# Substitutions in a minibinder against lipoprotein HlpB

The target was lipoprotein HlpB from Pasteurellaceae, or possibly one domain of it: MKTLIKLGGILLLTLTALTACSDPAADLKKLQNWDKENVATQQQIQNELQQSLATLKDPKDLQPILDNYKTKVQDLVKSLDQVEIKSNEIKPLKEKSKQVFLAATEVTVDSLNTLIVSRSEESVQALKEKTQALEKSVGELSKLQSDLEQKYGEKTDAAKPAAPAQAPQADAAPAQTNPAEAEAPQAEQAPAPAVDAK

The starting design was an 86-residue minibinder: SIPEEVKEFLLRELSKDYEEIIFEIALRLVFLLFASPEAFVEVAKEFKDTKVKKRFLKKLRERAKVGGKSFAEDALEIIELVENSN

Here is the predicted structure of the unmutated complex.
């Protein structure tokens, strides 16, 4: 009886210690590093969309352009999803970032369809609702990011991930180098022009 | 700098006398496609219609008020410098 109780207590403490070994500051840094490493890819995705639109002559040719854009963003989101985050406090930052990337892409795609191809009262109203939801999600992401950086990431470079104030991680340009996206929750946090040439 | 055909498309769409909601859609495309203050300066300079230019600048000011370093705020500073240099 005595021996079983001690073994159970030791096992419980060992499990607790393993669980407590997650490091939120290290996990936050992983997400910040992903963001830095993918600035050029985000800019490339945006530049390809812009170049394709510049040569667009027939509205019927918009759909292949949008499909390619969506695929490129989904690949970017997949690479973010592969960043292993163990800390329960940091996981929501990763998941919200993925949600904002996808929502911003949807608003971009629907906006281009509405302006270039055709619009209806229903499509305009649906787009308004998606845009409002995106703005709310961007504000939530910005606040979550700020809170976690204050708590775990006492950073000299905290300006970086502020990208989320827009649709996808528009990291900002660098001299503004990190135009944090205005933190403005309503600013389209478009981190996608991630141009940074470092 | 933005591709000329894309700039012409955005200028045409932003110059239409749209209902407020359609104008917001067009303006948001500028934000989503061109996350740089220089692009907004380029668009603002190209407006021929004073009413459209004022409407565009008003929306930029609204976005700049939401705080932080925003490219809307930076674009307005550049535009003001250009306008005051004349």
């Amino acid at each position: 009886m005595k021996t079983l109780i001690k073994l159970g207590g030791i096992l419980l403490l060992t499990l607790t210690a393993l669980t407590a070994c997650s490091d939120p500051a290290a996990d936050l840094k992983k997400l910040q590093n992903w963001d830095k490493e993918n600035v050029a890819t985000q800019q490339q995705i945006q530049n390809e969309l812009q170049q394709s639109l510049a040569t667009l002559k027939d509205p019927k040719d918009l759909q292949p352009i949008l499909d390619n854009y969506k695929t490129k963003v989904q690949d970017l989101v997949k690479s973010l999803d592969q960043v292993e985050i163990k800390s329960n406090e940091i996981k929501p930052l990763k998941e919200k970032s993925k949600q904002v990337f996808l929502a911003a892409t949807e608003v971009t795609v629907d906006s281009l369809n509405t302006l270039i191809v055709s619009r209806s009262e229903e499509s305009v109203q649906a787009l308004k609702e998606k845009t409002q939801a995106l703005e709310k999600s961007v504000g939530e992401l910005s606040k979550l990011q700020s809170d976690l950086e204050q708590k775990y990431g006492e950073k000299t470079d905290a300006a970086k991930p502020a990208a989320p104030a827009q649709a996808p991680q528009a990291d900002a340009a660098p001299a503004q180098t990190n135009p944090a996206e205005a933190e403005a929750p309503q600013a389209e946090q478009a981190p996608a022009p991630a141009v940074d040439a470092k | 700098s933005i591709p000329e055909e894309v700039k012409e498309f955005l200028l045409r769409e932003l110059s239409k006398d749209y209902e407020e909601i359609i104008f917001e859609i067009a303006l948001r495309l500028v934000f989503l496609l061109f996350a740089s203050p220089e692009a907004f300066v380029e668009v603002a300079k190209e407006f021929k219609d004073t009413k459209v230019k004022k409407r565009f600048l008003k929306k930029l000011r609204e976005r700049a008020k939401v705080g932080g370093k925003s490219f809307a705020e930076d674009a307005l500073e550049i535009i003001e410098l250009v306008e005051n240099s004349n």

Let us begin with the site, which was largely helical. The target offered Gln46, Leu49, Gln50, Leu53 and Ala54 along one stretch, a mostly nonpolar surface from Thr108 to Ile116, and a further stretch bearing the charged Lys128 and Glu135. The binder laid its second helix across these, with its first helix alongside.

Every structure and every effect on binding that follows was computed rather than measured. Each step was built on the best design so far, called the reference, and compared with it.

## L29V

With L29V, the binder was predicted to hold the target less avidly than the starting design, which remained the reference. Leu29, on the second helix, had rested against the target's Ser111, Leu112 and Leu115, whereas the variant could not be placed reliably. Valine is shorter and branches close to the backbone, so it probably filled that space poorly.

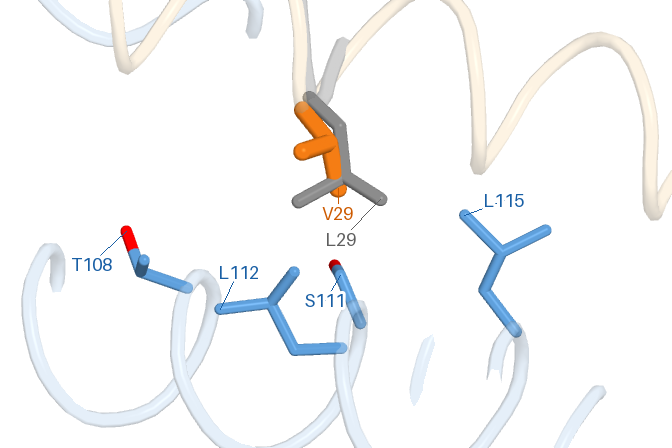
L29V beside target Thr108, Ser111, Leu112 and Leu115, with the old side chain gray, the new one orange and target residues blue. Dashes in these pictures mark polar contacts in a single prediction; the discussion ignores those that don't recur across predictions.

## E13D/I25V

Next came E13D/I25V, predicted to be looser than the reference and set aside. Binder Glu13 had no regular partner, but Ile25 had touched target Ser111, Leu115 and Leu127. No dependable binding arrangement emerged. Trimming the isoleucine may have cost packing, although aspartate could also have unsettled the first helix.

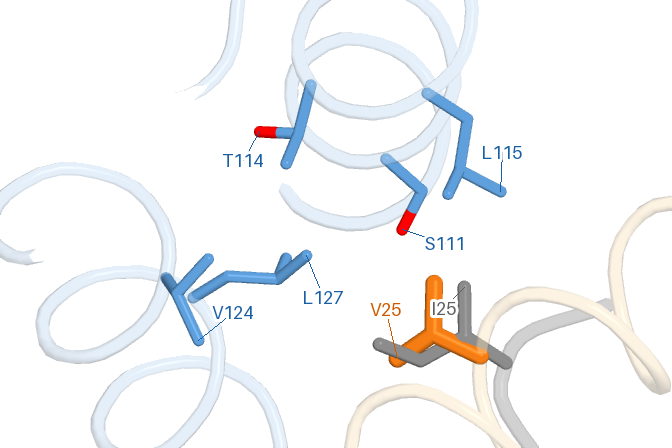
I25V near target Ser111, Leu115 and Leu127.

## I21E

Once I21E was introduced, the design became a tighter predicted binder and the new reference. Ile21, on the second helix, had leaned on target Val124 and Lys128. In a shifted pose, glutamate kept the valine contact and formed a salt bridge with the lysine. That pairing of opposite charges was the likely source of the gain.

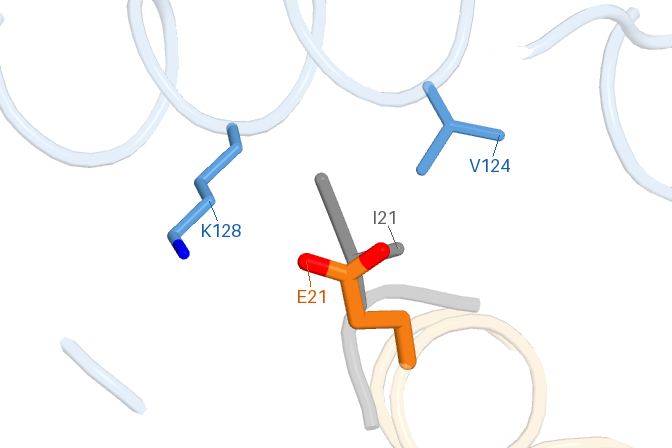
I21E with target Val124 and Lys128.

## I25Q/A26M/A35Y/R63W

The binder with I25Q/A26M/A35Y/R63W was expected to bind about as avidly as the reference, which stayed in place. The pose was different. Gln25 still met target Leu115 and Leu127 but exchanged Ser111 for Lys128, and Met26 touched target Leu115 as alanine had. Binder Tyr35 and Trp63 found no lasting partners, though Arg63 had reached target Pro174. Gains and losses may have cancelled.

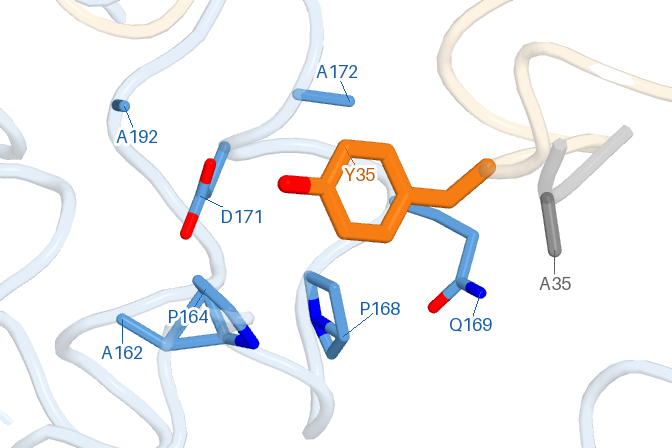
A35Y among target residues including Pro168, Gln169 and Asp171.

## E5K/L32A

E5K/L32A was about level with the reference in predicted binding and was not kept. Binder position 5 stayed against target Ala54 despite the charge reversal. Ala32 lost leucine's contact with target Thr108 but preserved the backbone hydrogen bond to target Gln46, suggesting that bulk was dispensable there.

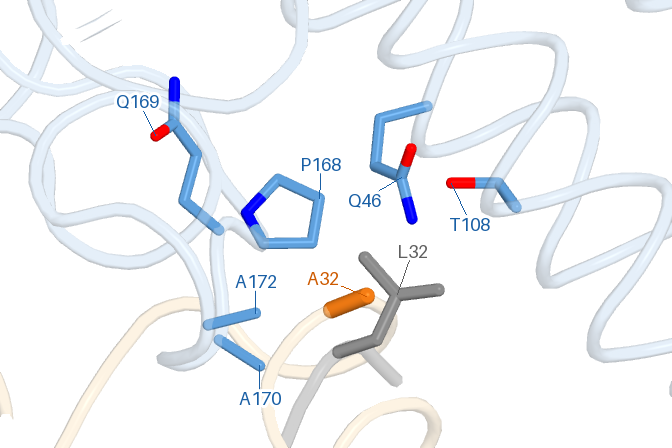
L32A near target Gln46 and Thr108.

## I25L/L32V

With I25L/L32V in place, the design became a weaker predicted binder and was dropped. Ile25 had fitted against target Ser111, Leu115 and Leu127, and Leu32 against target Thr108; the variant had no trustworthy pose. Both substitutions kept the second helix hydrophobic while changing side-chain branching, so shape may have mattered at either position.

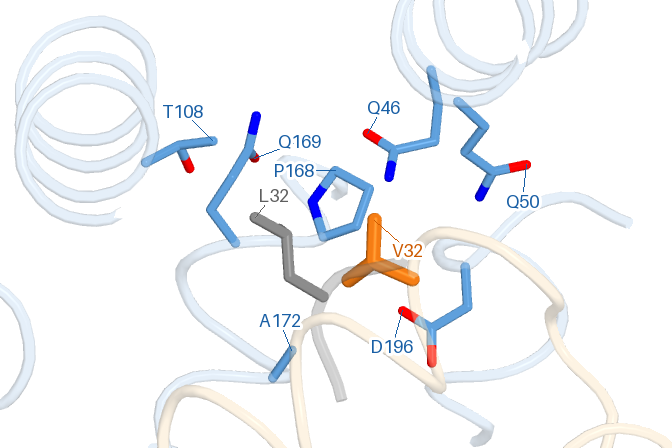
L32V laid onto the earlier design's pose, near target Gln46, Gln50 and Thr108.

## E21K/A26K

The binder with E21K/A26K was predicted to bind far less avidly than the reference and was discarded. Its position on the target was uncertain, but the old contacts suggested an explanation. Lys21 would face the like charge of target Lys128, where the salt bridge had been, and Lys26 would bring a charge against nonpolar target Leu115.

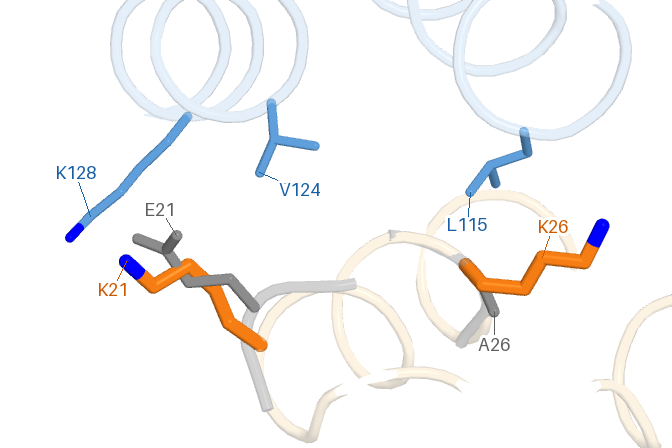
E21K/A26K with target Leu115, Val124 and Lys128.

## V6K/E24F

For V6K/E24F, the prediction was far looser binding, and the reference stood. Val6, on the first helix, had lain against target Gln50 and Ala54, while binder Glu24 had no consistent contact. The variant gave no convincing complex. A long, charged lysine may have fitted badly, though the phenylalanine could have shared the blame.

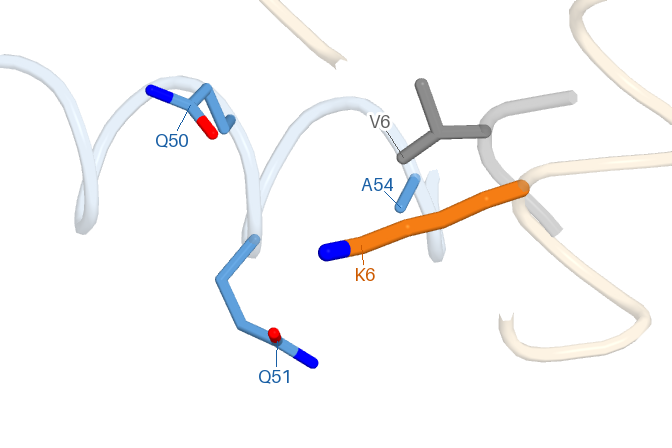
V6K beside target Gln50, Gln51 and Ala54.

## L29M

Introducing L29M made a far weaker predicted binder, so leucine stayed. Its contacts with target Ser111, Leu112 and Leu115 gave way to an ill-defined complex. With both the shorter valine and the longer, flexible methionine disfavored, this spot seemed to need the shape of leucine as well as its hydrophobicity.

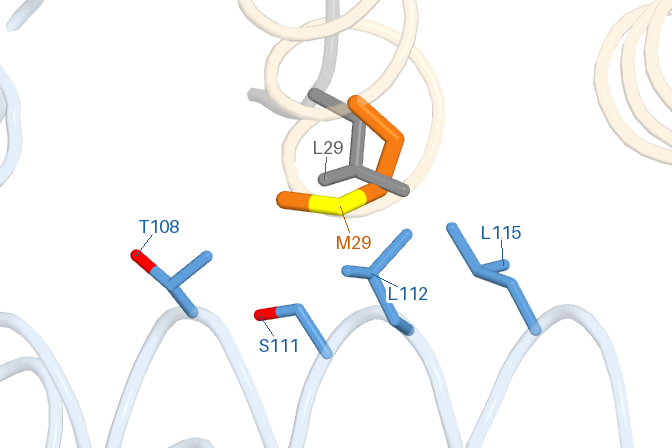
L29M with target Thr108, Ser111, Leu112 and Leu115.

## E19D/R28Y/S70E/L81K

The binder with E19D/R28Y/S70E/L81K was expected to bind more avidly, and it became the reference. Arg28 had touched target Thr131; the broad tyrosine ring also reached target Val107, Leu134 and Glu135. On the fifth helix, Glu70 met target Val138 and hydrogen-bonded to target Ser142, where serine had made no regular contact. Binder positions 19 and 81 stayed off the interface.

As the pose shifted, binder Arg63 formed a salt bridge with target Glu135, Leu32 reached target Val107, and Leu29 left target Leu115. The wider footprint plausibly helped, but no single substitution could be credited.

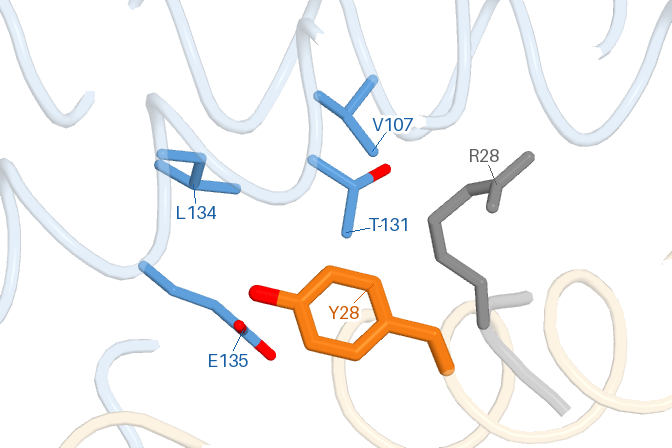
R28Y with target Val107, Thr131, Leu134 and Glu135, the old binder laid onto the new pose.

## E13I/F34L

Then came E13I/F34L, predicted to be tighter than the reference and carried forward. Ile13 only grazed target Leu115, and Leu34 brushed target Gln50 as phenylalanine had, which explained little. The benefit may have been indirect, since a shift brought binder Phe9 onto target Ile116 and Leu29 back onto target Leu115.

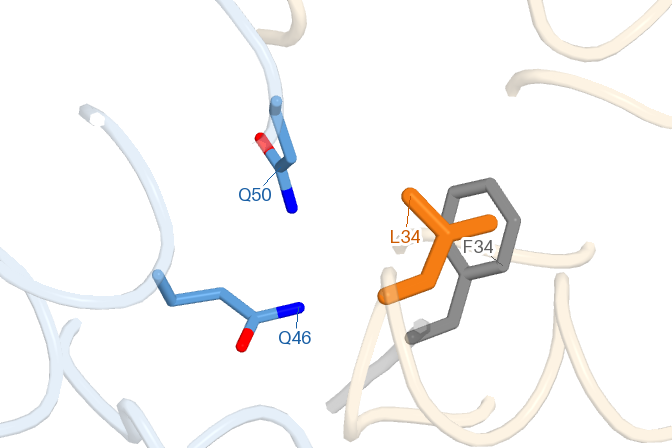
F34L near target Gln46 and Gln50.

## L34M/R63Y

Once L34M/R63Y was introduced, predicted binding weakened, and the reference was retained. In a different pose, Met34 only skimmed target Gln46 and Gln50. Tyr63, on the fourth helix, made glancing contacts with target Glu135, Pro191 and Ala192. Losing arginine's salt bridge to that glutamate was a plausible cost.

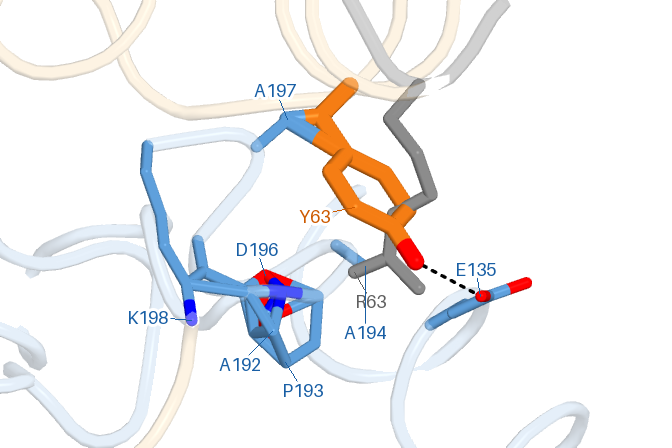
R63Y near target Glu135 and Ala192, the old binder laid onto the new pose.

## L33N

The binder with L33N was predicted to bind far less avidly and was rejected. Leu33 had nestled against target Leu49 and Leu53 while making backbone hydrogen bonds to target Gln46 and Gln50. With asparagine, no reliable pose remained. A small polar amide was presumably a poor partner for those leucines.

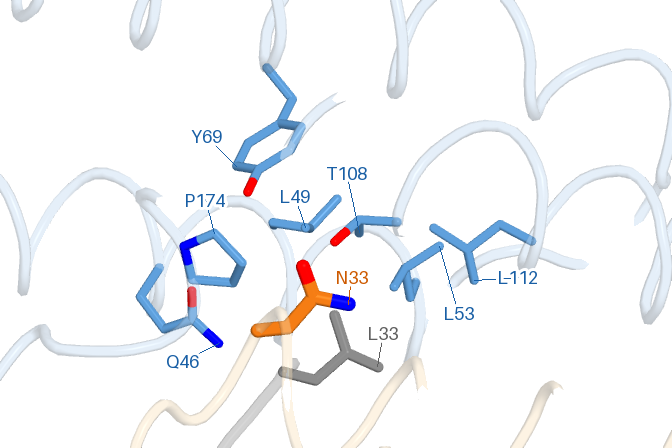
L33N laid onto the earlier design's pose, near target Gln46, Leu49 and Leu53.

## E21L/L32T/P37I/F71Y

E21L/L32T/P37I/F71Y came out looser than the reference in the prediction and was not adopted. Leu21 still touched target Val124 and Lys128 but could not form the salt bridge. Thr32 lost target Val107 and the backbone bond to target Gln46. Binder Ile37 had no stable contact, while Tyr71 reached target Glu183. Elsewhere, Tyr28 left target Val107 and Leu33 left target Leu53, so several losses may have added up.

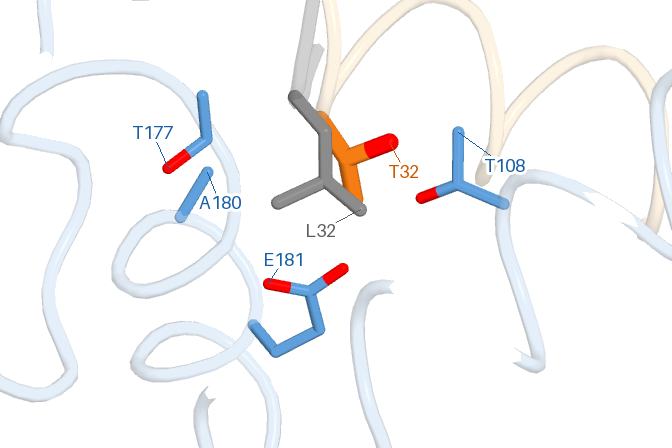
L32T near target Thr108 and Thr177, the old binder laid onto the new pose.

## E5D/V6T

With E5D/V6T introduced, the design became a tighter predicted binder and took over as the reference. Asp5 stayed on target Ala54 but gave up glutamate's hydrogen bond to target Gln51. Val6 had rested on target Gln50, whereas Thr6 lightly touched target Gln50, Gln51 and Ala54. The pose shifted, and Tyr28 lost target Val107. These contacts did not explain the gain.

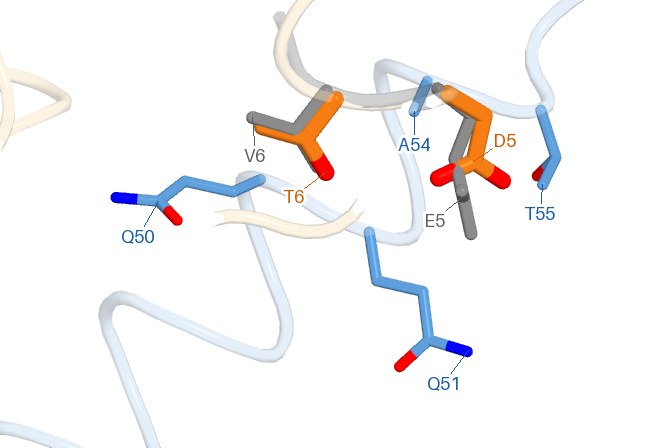
E5D/V6T with target Gln50, Gln51, Ala54 and Thr55.

## G68A

The binder with G68A was expected to bind less avidly than the reference, so glycine stayed. Gly68, in a binder loop, had made a backbone hydrogen bond to target Glu135. Alanine lost it, although Tyr28 regained target Val107. Glycine allows backbone angles that alanine disfavors, and the loop may have needed them.

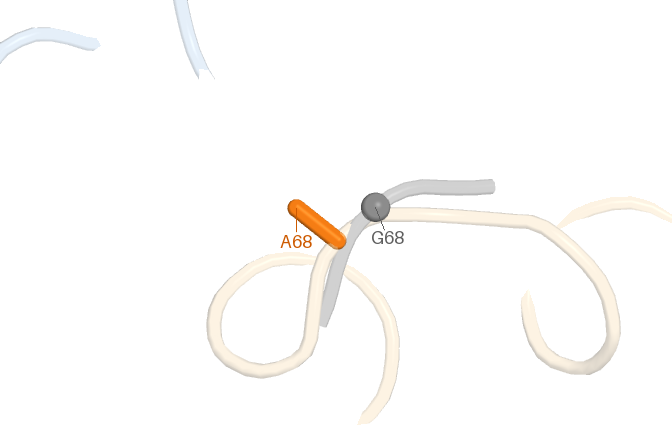
G68A, the old binder laid onto the new pose, with no target residue close enough to draw.

## L33I/A35L

For L33I/A35L, the prediction was far looser binding, and the reference held. Ile33 kept the backbone bonds to target Gln46 and Gln50, but its side chain settled on Gln50 instead of target Leu49 and Leu53. Leu35 met target Gln46, Tyr28 gained target Val107 and Leu134, and Glu70 lost its hydrogen bond to target Ser142. Given L33N, lost hydrophobic packing at position 33 was the likelier cause, though A35L was not tested alone.

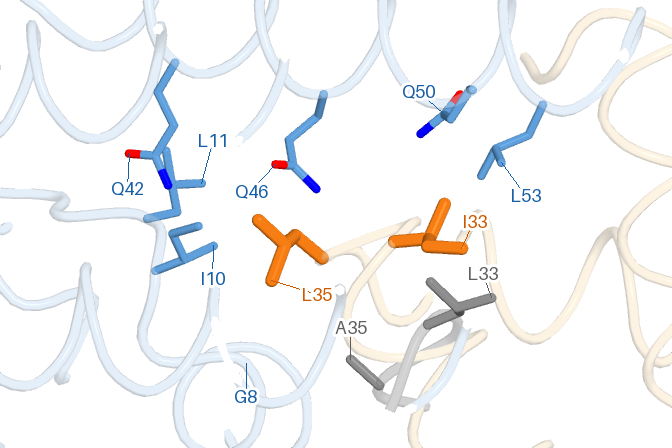
L33I/A35L near target Gln46, Gln50 and Leu53.

## The design with E5D/V6T/E13I/E19D/I21E/R28Y/F34L/S70E/L81K

The best design overall had a confidently modelled interface and far better predicted binding than the start: SIPEDTKEFLLRILSKDYDEEIFEIALYLVFLLLASPEAFVEVAKEFKDTKVKKRFLKKLRERAKVGGKEFAEDALEIIEKVENSN

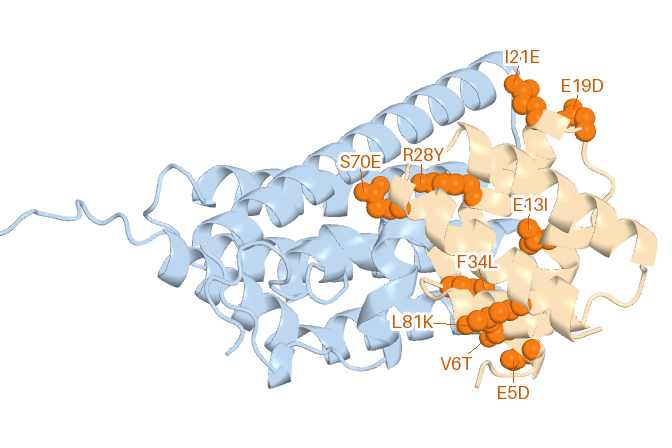
The final complex, with the target pale blue, the binder pale orange and side chains that differ from the start as orange spheres.

So what did this target want from a binder? The predictions favored a second helix with leucine at 29, against target Leu112 and Leu115, and leucine at 33, against target Leu49 and Leu53. Binder Phe9, Ile22, Ile25 and Ala26 extended that nonpolar face.

Around it, they favored glutamate at binder position 21, opposite target Lys128, and glycine at 68, near target Glu135. Binder Tyr28, Arg63 and Glu70 supplied an aromatic surface, a salt bridge and a hydrogen bond, though the evidence for them came from combined substitutions, as it did for Asp5, Thr6, Ile13 and Leu34.

The predictions disfavored replacing either central leucine, even conservatively, or swapping the loop glycine for alanine. Less certainly, because other substitutions came with them, they argued against lysine at binder positions 6, 21 and 26, and against the beta-branched valine or threonine at 32.